# A nanobody against the conjugal transfer protein TraN

TraN is a bacterial protein involved in conjugation, the passage of DNA between cells. The site on it was a strand and its neighbouring loops.

Target sequence, possibly a single domain: MCHYVGTYCTEKWALIGCVQSKKVYCCFNSKLARIINEQGRNQLQSFQPDMWGVPENPVCRGFTPEEFQMLDFSKIDLTEFFNDIKSNLPLPADVKQGAEQKIYDYYQNVQ

Starting nanobody: EVQLQASGGGLVQAGGSLRLSCAASGSTANIAQRAWYRQSPGKERELVAKSTRRGTEYADSVKGRFTISNDAAKNTVDLQMNSLKPEDTAVYYCNARTRVYYGAMYVRYDVWGQGTQVTVSS

The predicted pose of the binder on its target:
């Protein structure tokens, strides 16, 4: 699951122009991580004003422990994540445990 | 950085064959996917064939006629094109997808090089 950052030219020839380019994405290991980053970065000044950087220098990092503690999870819309879980019909405890584990995994990778 | 060099295009009569080659150089260790695309005038660029660790995939219009093959020792991916038709006329582009990991997240780069013209006459 990836967030598009942009495209840039990596090689130009005279008169022809761009002969090699890159499309650049920040990618996540899970849907939950994508949702938390897309909505959480908007809550934090450390990601302003350009939350994802530019394609030449993308900001594909996770949250620091301090940034993670500043997140207001009540403002994060997890509807997409829970709709996928409802389609698989797991127990509510299993759903909560899975979501918490993905949040903890994300936090650990900031280290 | 990954750099791509496509070659092997040209003019061929219908029913003929061509072999395209795409060499990759630079930081090739992180290449997760190699692919061939083509673009005819006035049309969107379309996938022809791709190669990943999970296997190969072909556009329906080329199945049975085209074969993608990977040579890890040479860092090349070739497209063998048999039973060519006039509708296969296009600029063919090779593409590589790389990943650079930063913990649980990664940057995906889709690298595009110059195309090579394939023209199939009737």
């Amino acid at each position: 699951m990836c967030h598009y950052v942009g495209t840039y030219c990596t090689e130009k020839w005279a008169l022809i122009g761009c002969v090699q380019s890159k499309k650049v994405y920040c990618c996540f290991n899970s849907k939950l991580a994508r949702i938390i980053n897309e909505q959480g970065r908007n809550q934090l000044q450390s990601f302003q004003p350009d939350m994802w950087g530019v394609p030449e220098n993308p900001v594909c990092r996770g949250f620091t422990p301090e940034e993670f503690q500043m997140l207001d999870f009540s403002k994060i819309d997890l509807t997409e994540f829970f709709n996928d879980i409802k389609s698989n019909l797991p127990l509510p405890a299993d759903v909560k445990q899975g979501a918490e584990q993905k949040i903890y995994d994300y936090y650990q990778n900031v280290q | 950085e990954v750099q791509l060099q496509a070659s092997g295009g040209g003019l061929v009569q219908a029913g003929g064959s061509l072999r395209l080659s795409c060499a990759a150089s630079g930081s090739t260790a992180n290449i997760a996917q190699r692919a061939w695309y083509r673009q005819s005038p006035g049309k969107e660029r379309e996938l022809v064939a791709k190669s990943t660790r999970r296997g190969t995939e072909y556009a329906d219009s080329v199945k049975g006629r085209f074969t993608i093959s990977n040579d890890a020792a040479k860092n090349t991916v070739d497209l063998q094109m048999n039973s060519l038709k006039p509708e296969d006329t296009a600029v063919y582009y090779c593409n590589a997808r790389t990943r650079v990991y930063y913990g649980a997240m990664y940057v995906r780069y889709d690298v595009w090089g110059q195309g090579t013209q394939v023209t199939v006459s009737s």

Numbering is sequential along each chain rather than by an antibody scheme. All structures and outcomes here were predicted by computer, not measured in experiments.

The nanobody's third hypervariable loop, CDR3, and the framework after it lay along the target strand from Val19 to Cys27. Binder residues 106, 108, 110, 112 and 114 paired backbone to backbone with target Cys27, Tyr25, Lys23, Ser21 and Val19, respectively. Each mutant carried two replacements in the binder and was compared with the template, the best design up to that point.

## The CDR3 tip and the paired strand

The first mutant changed methionine 105 to leucine and tyrosine 106 to histidine. Met105 had rested on target Phe28, Cys60 and Arg61, and Tyr106 against Cys27. Compared with the template, the mutant was predicted to bind far more weakly. It could not be placed reliably on the target, leaving no contacts to interpret.

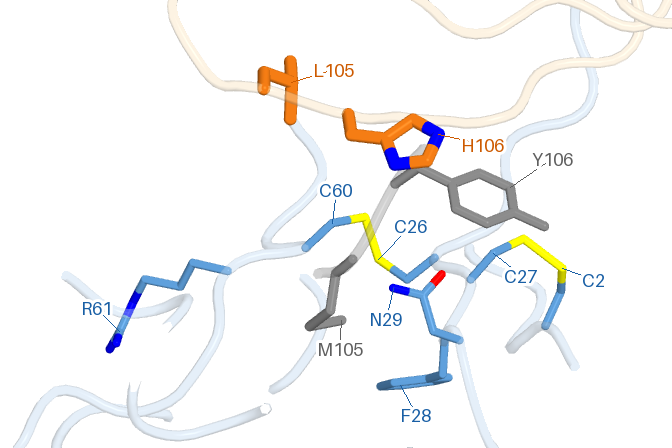
Leu105 and His106 overlaid on the template's pose near target Cys27, Phe28 and Arg61, with old side chains gray, new ones orange and target residues blue. Here and below, any dashes link polar atoms that lie close in one sampled model; the description keeps to bonds found in a majority of the models.

Next, tyrosine 102 to leucine accompanied tyrosine 106 to histidine. Tyr102 had only grazed target Cys60, while Tyr106 lay on Cys27. By the prediction, the pair likely diminished binding severely. Again no convincing complex emerged, and neither replacement could be blamed alone.

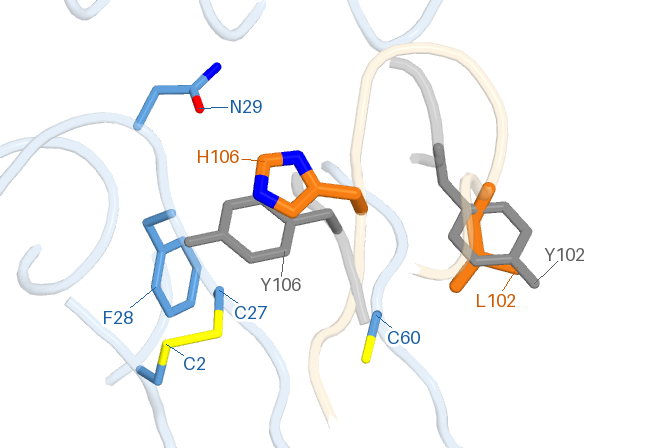
Leu102 and His106 overlaid on the template's pose near target Cys27, Asn29 and Cys60.

Methionine 105 to leucine was then paired with aspartate 110 to glutamate. The methionine had touched target Phe28, Cys60 and Arg61, and the aspartate's backbone had bonded to Lys23. The model suggested that this hindered recognition. Glu110 kept that bond and leaned on Tyr25, but Leu105 lost Cys60, and binder Ala104 lost its hydrogen bond to Asn29. A shorter, branched side chain may have fitted less well than flexible methionine.

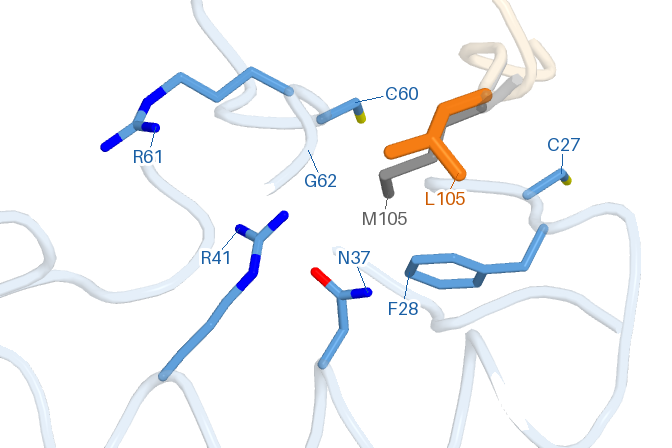
Methionine 105 to leucine, with target Phe28, Cys60 and Arg61.

Another mutant changed tyrosine 102, at the edge of target Cys60, to glutamine, and arginine 108, lying across Tyr25 and Cys27, to lysine. Its predicted binding was weaker than the template's. Gln102 settled against Cys60 and Lys108 kept the arginine's partners, so the contacts did not explain the loss.

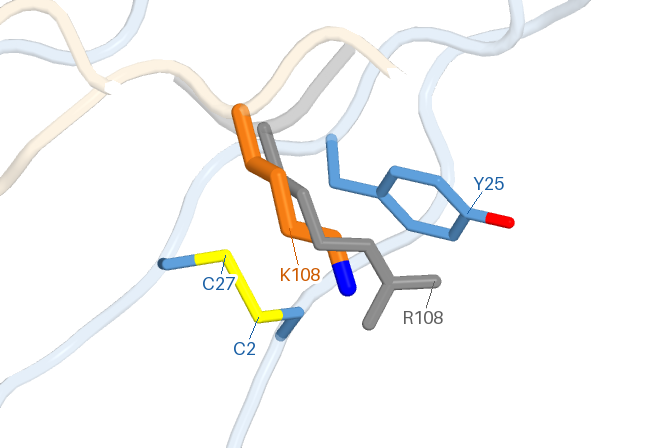
Arginine 108 to lysine, with target Cys2, Tyr25 and Cys27.

Tyrosine 106 to histidine was next combined with valine 111 to isoleucine. The tyrosine had contacted target Cys27, and the valine Gln20 and Lys22. According to the model, these likely enhanced binding, and the mutant became the template. Both new residues kept the old partners, leaving the gain unexplained. Since His106 had also appeared in two poor mutants, its effect may have depended on the accompanying replacement.

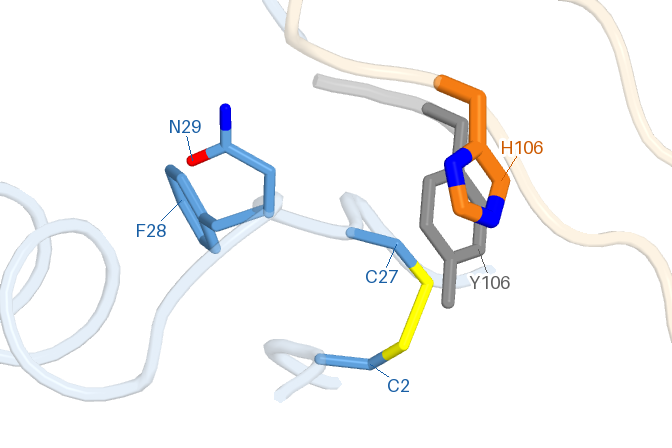
Tyrosine 106 to histidine, with target Cys27, Phe28 and Asn29.

On this template came arginine 108 to leucine and aspartate 110 to glutamate. Arg108 had covered target Tyr25 and Cys27, while Asp110 paired with Lys23 and touched Tyr25. The prediction pointed to enhanced recognition, and both replacements were carried forward. Leu108 kept the arginine's contacts, and Glu110 kept the pairing but left Tyr25. Binder Gly103 and His106 gained hydrogen bonds to Asn29, and Ala104 paired with its backbone. Leucine plausibly suited the aromatic and sulfur-containing surface, helping the loop tip settle.

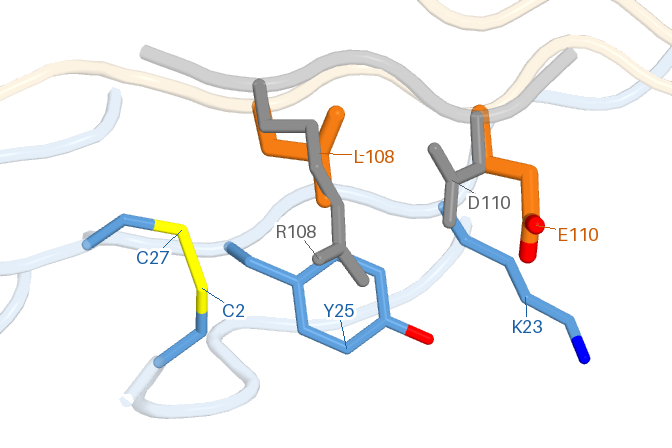
Arginine 108 to leucine and aspartate 110 to glutamate, with target Lys23, Tyr25 and Cys27.

The next mutant took histidine 106 to tryptophan and leucine 108 to tyrosine. Both old residues had touched target Cys27, the histidine also bonding to Asn29 and the leucine resting on Tyr25. Computed binding was much weaker than the template's, with no dependable binding geometry. Two larger rings on the same face of the strand may have crowded each other.

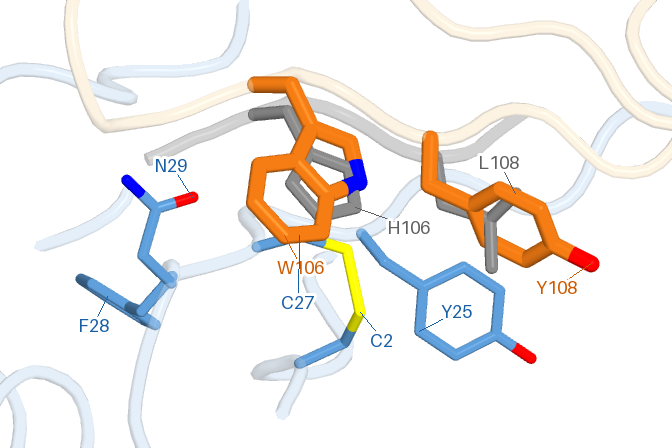
Histidine 106 to tryptophan and leucine 108 to tyrosine, with target Tyr25, Cys27 and Asn29.

Leucine 108 to alanine was tried with glutamate 110 to proline, at residues paired with target Tyr25 and Lys23. The model indicated that this likely cut binding sharply, and it found no trustworthy arrangement. Alanine offers little packing surface, and proline lacks the amide hydrogen used in strand pairing, so either could have been responsible.

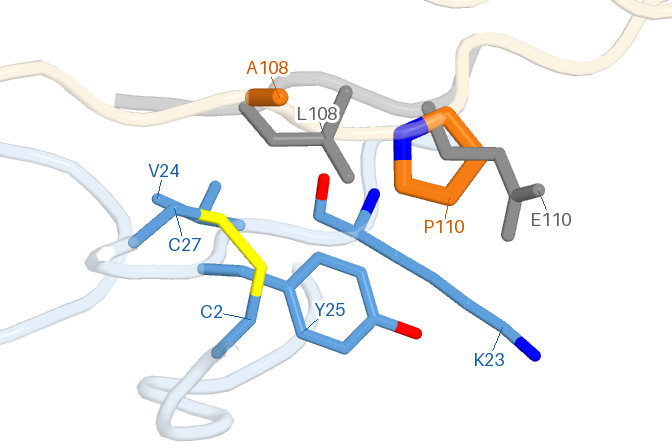
Ala108 and Pro110 overlaid on the template's pose near target Lys23, Tyr25 and Cys27.

## The two ends of the CDR3 contact

Glycine 103 to proline came with isoleucine 111 to phenylalanine. The glycine's backbone had bonded to target Asn29, and the isoleucine had touched Gln20 and Lys22. The model suggested improved recognition, making this the new template. Pro103 only brushed Asn29 and Gly62, but binder Tyr102 now bonded to Asn29 through its backbone, and Met105 reached Cys26. Phe111 lay on Lys22, while binder Gln3 packed against Gln20 and Val2 lost its bond there. Proline may have stiffened the turn, and the ring may have suited lysine's hydrocarbon stem.

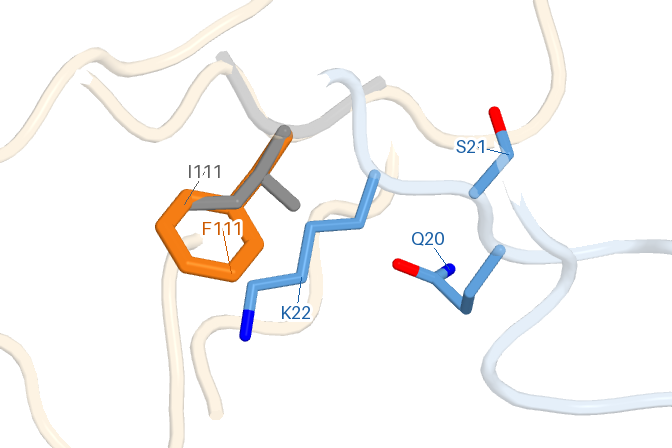
Isoleucine 111 to phenylalanine, with target Gln20, Ser21 and Lys22.

Then tyrosine 102, bonded to target Asn29, was changed to proline, and phenylalanine 111, resting on Lys22, to methionine. Against the template, predicted binding fell steeply. Met111 still touched Lys22, but Pro102 merely skimmed Cys60. Binder Ala104 lost its pairing with Asn29, and Met105 left Cys26. Consecutive prolines may have distorted the tip.

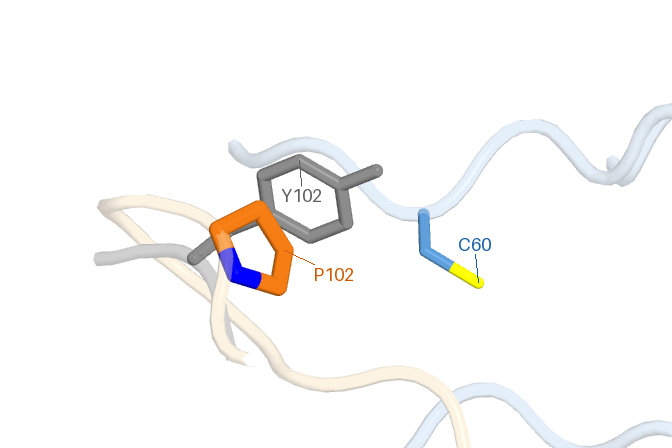
Tyrosine 102 to proline, with target Cys60.

Another mutant changed histidine 106 and phenylalanine 111 to glutamine. The histidine had engaged target Cys27 and Asn29, and the phenylalanine Lys22. By the calculation, this likely reduced binding greatly. Gln111 formed hydrogen bonds to Thr10, Gln20 and Ser21 but left Lys22, and binder positions 102, 104 and 106 lost their bonds to Asn29. The new polar contacts apparently did not compensate.

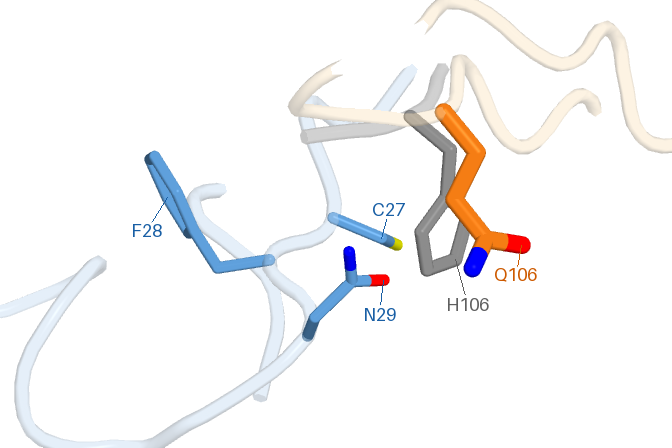
Histidine 106 to glutamine, with target Cys27, Phe28 and Asn29.

## The surface from Tyr25 to Asn29

Histidine 106 to tyrosine was combined with leucine 108 to glutamate, at residues paired with target Cys27 and Tyr25. The prediction was for severely hindered recognition. The binding mode changed as the strand slipped by two residues, pairing Tyr106 with Tyr25 and Glu108 with Lys23. A carboxylate may have preferred the lysine's neighbourhood to the less polar patch.

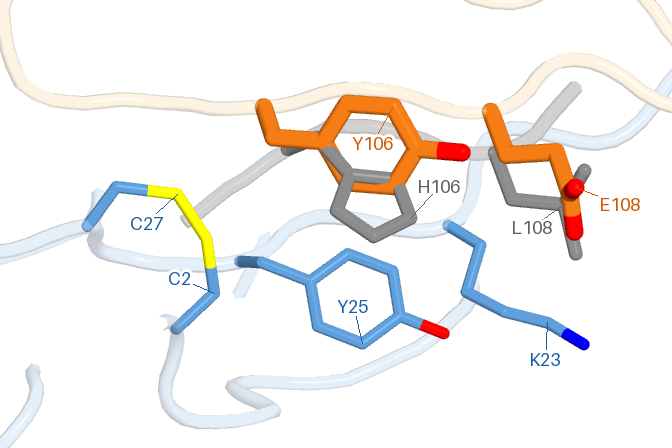
Histidine 106 to tyrosine and leucine 108 to glutamate near target Lys23, Tyr25 and Cys27, with the template laid onto the mutant's pose.

Next came tyrosine 102 to isoleucine and methionine 105 to tyrosine. Tyr102 had bonded to target Asn29, and Met105 had nestled among Cys26, Phe28, Asn37, Trp52, Cys60 and Arg61. The mutant was predicted to bind far more weakly than the template. Ile102 made no lasting contact, Tyr105 retained only Cys60 and Arg61, and binder His106 lost Asn29. The rigid ring probably could not enter the pocket as methionine had.

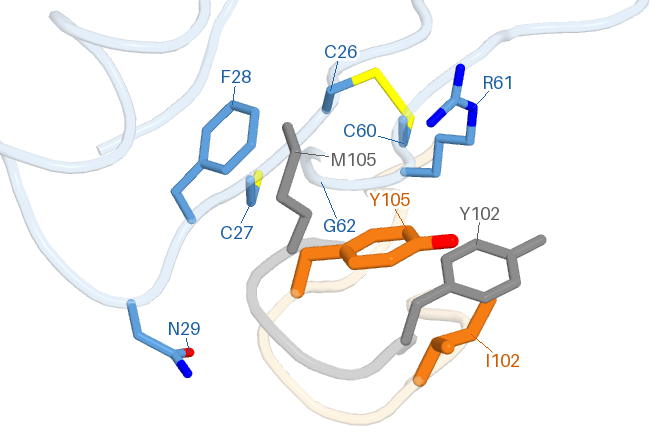
Tyrosine 102 to isoleucine and methionine 105 to tyrosine, with target Phe28, Asn29, Cys60 and Arg61.

Tyrosine 102 to glutamate was paired with leucine 108 to valine. The old residues had met target Asn29 and the Tyr25–Cys27 surface, respectively. The model implied a likely large loss of binding. Val108 kept leucine's partners, but Glu102 gave up Asn29, binder Ala104 lost its pairing there, and Met105 left Cys26. The tip appeared to have loosened, though either replacement could have caused that.

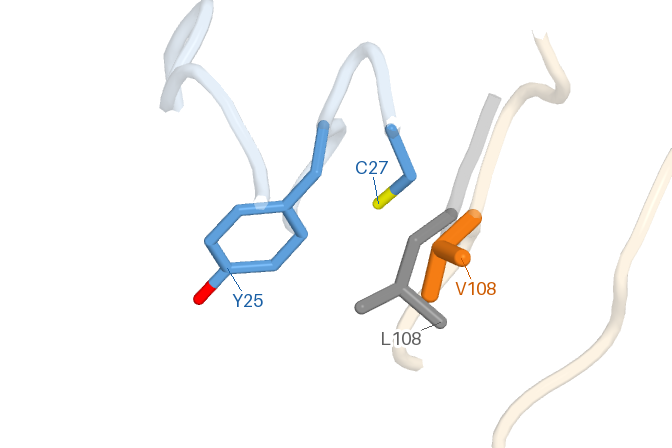
Leucine 108 to valine, with target Tyr25 and Cys27.

A further mutant changed arginine 99, which grazed target Cys27, to aspartate, and tyrosine 102, bonded to Asn29, to phenylalanine. The model suggested poorer recognition. Asp99 had no stable target contact, yet Phe102 kept the backbone bond, and binder Tyr101 and Pro103 gained contacts with Asn29. These contacts did not account for the decline.

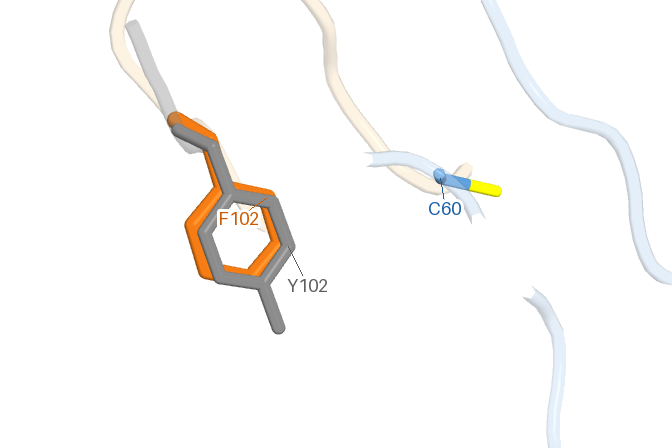
Tyrosine 102 to phenylalanine, with target Cys60.

Histidine 106 to phenylalanine came with glutamate 110 to aspartate. The histidine had engaged target Cys27 and Asn29, and the glutamate Lys23. Relative to the template, computed binding was much weaker. Strand pairing survived, but position 106 and binder Tyr102 lost their bonds to Asn29, and Met105 left Cys26. Phenylalanine's ring lacks histidine's hydrogen-bonding nitrogens, which may have contributed.

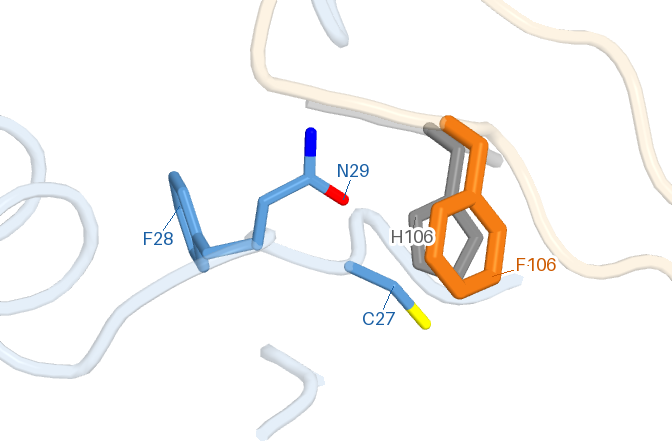
Histidine 106 to phenylalanine, with target Cys27, Phe28 and Asn29.

Valine 107, against target Cys60, was changed to isoleucine, and leucine 108, on Tyr25 and Cys27, to arginine. By the prediction, these likely weakened binding greatly. Ile107 additionally reached Pro58 and Arg108 reached Cys2, but binder Tyr102 and His106 lost their bonds to Asn29. The extra bulk may have displaced the tip.

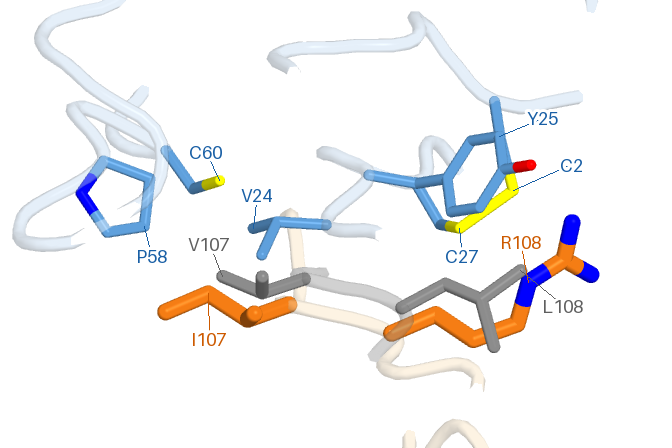
Valine 107 to isoleucine and leucine 108 to arginine, with target Tyr25, Cys27, Pro58 and Cys60.

## What the TraN site asks of a binder

The best design carried glycine 103 to proline, tyrosine 106 to histidine, arginine 108 to leucine, aspartate 110 to glutamate and valine 111 to phenylalanine. It was predicted to bind far better than the starting nanobody, with a confidently modelled interface.

Final nanobody: EVQLQASGGGLVQAGGSLRLSCAASGSTANIAQRAWYRQSPGKERELVAKSTRRGTEYADSVKGRFTISNDAAKNTVDLQMNSLKPEDTAVYYCNARTRVYYPAMHVLYEFWGQGTQVTVSS

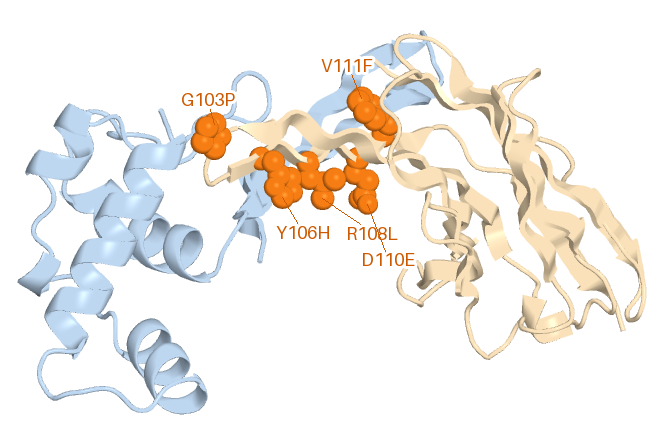
The final complex, with the target pale blue, the binder pale orange and side chains differing from the start as orange spheres.

Because replacements came in pairs, preferences at single positions remained inferences. The predictions favored an extended binder strand, paired through positions 106, 108, 110, 112 and 114 with the target from Cys27 to Val19. Along it, they favored flexible methionine at 105 for the pocket around Phe28 and Cys60, histidine at 106 to bond with Asn29, and medium-sized, nonpolar leucine at 108 over Tyr25 and Cys27. Glutamate at 110, phenylalanine at 111 against Lys22, and a tip of Tyr102 and Pro103 that held the backbone near Asn29 completed the preferred set.

The predictions argued against replacing Met105 or Tyr102, putting proline in the paired strand, or giving 108 a charged, bulky or small side chain. Added contacts elsewhere generally did not make up for losing hydrogen bonds to target Asn29.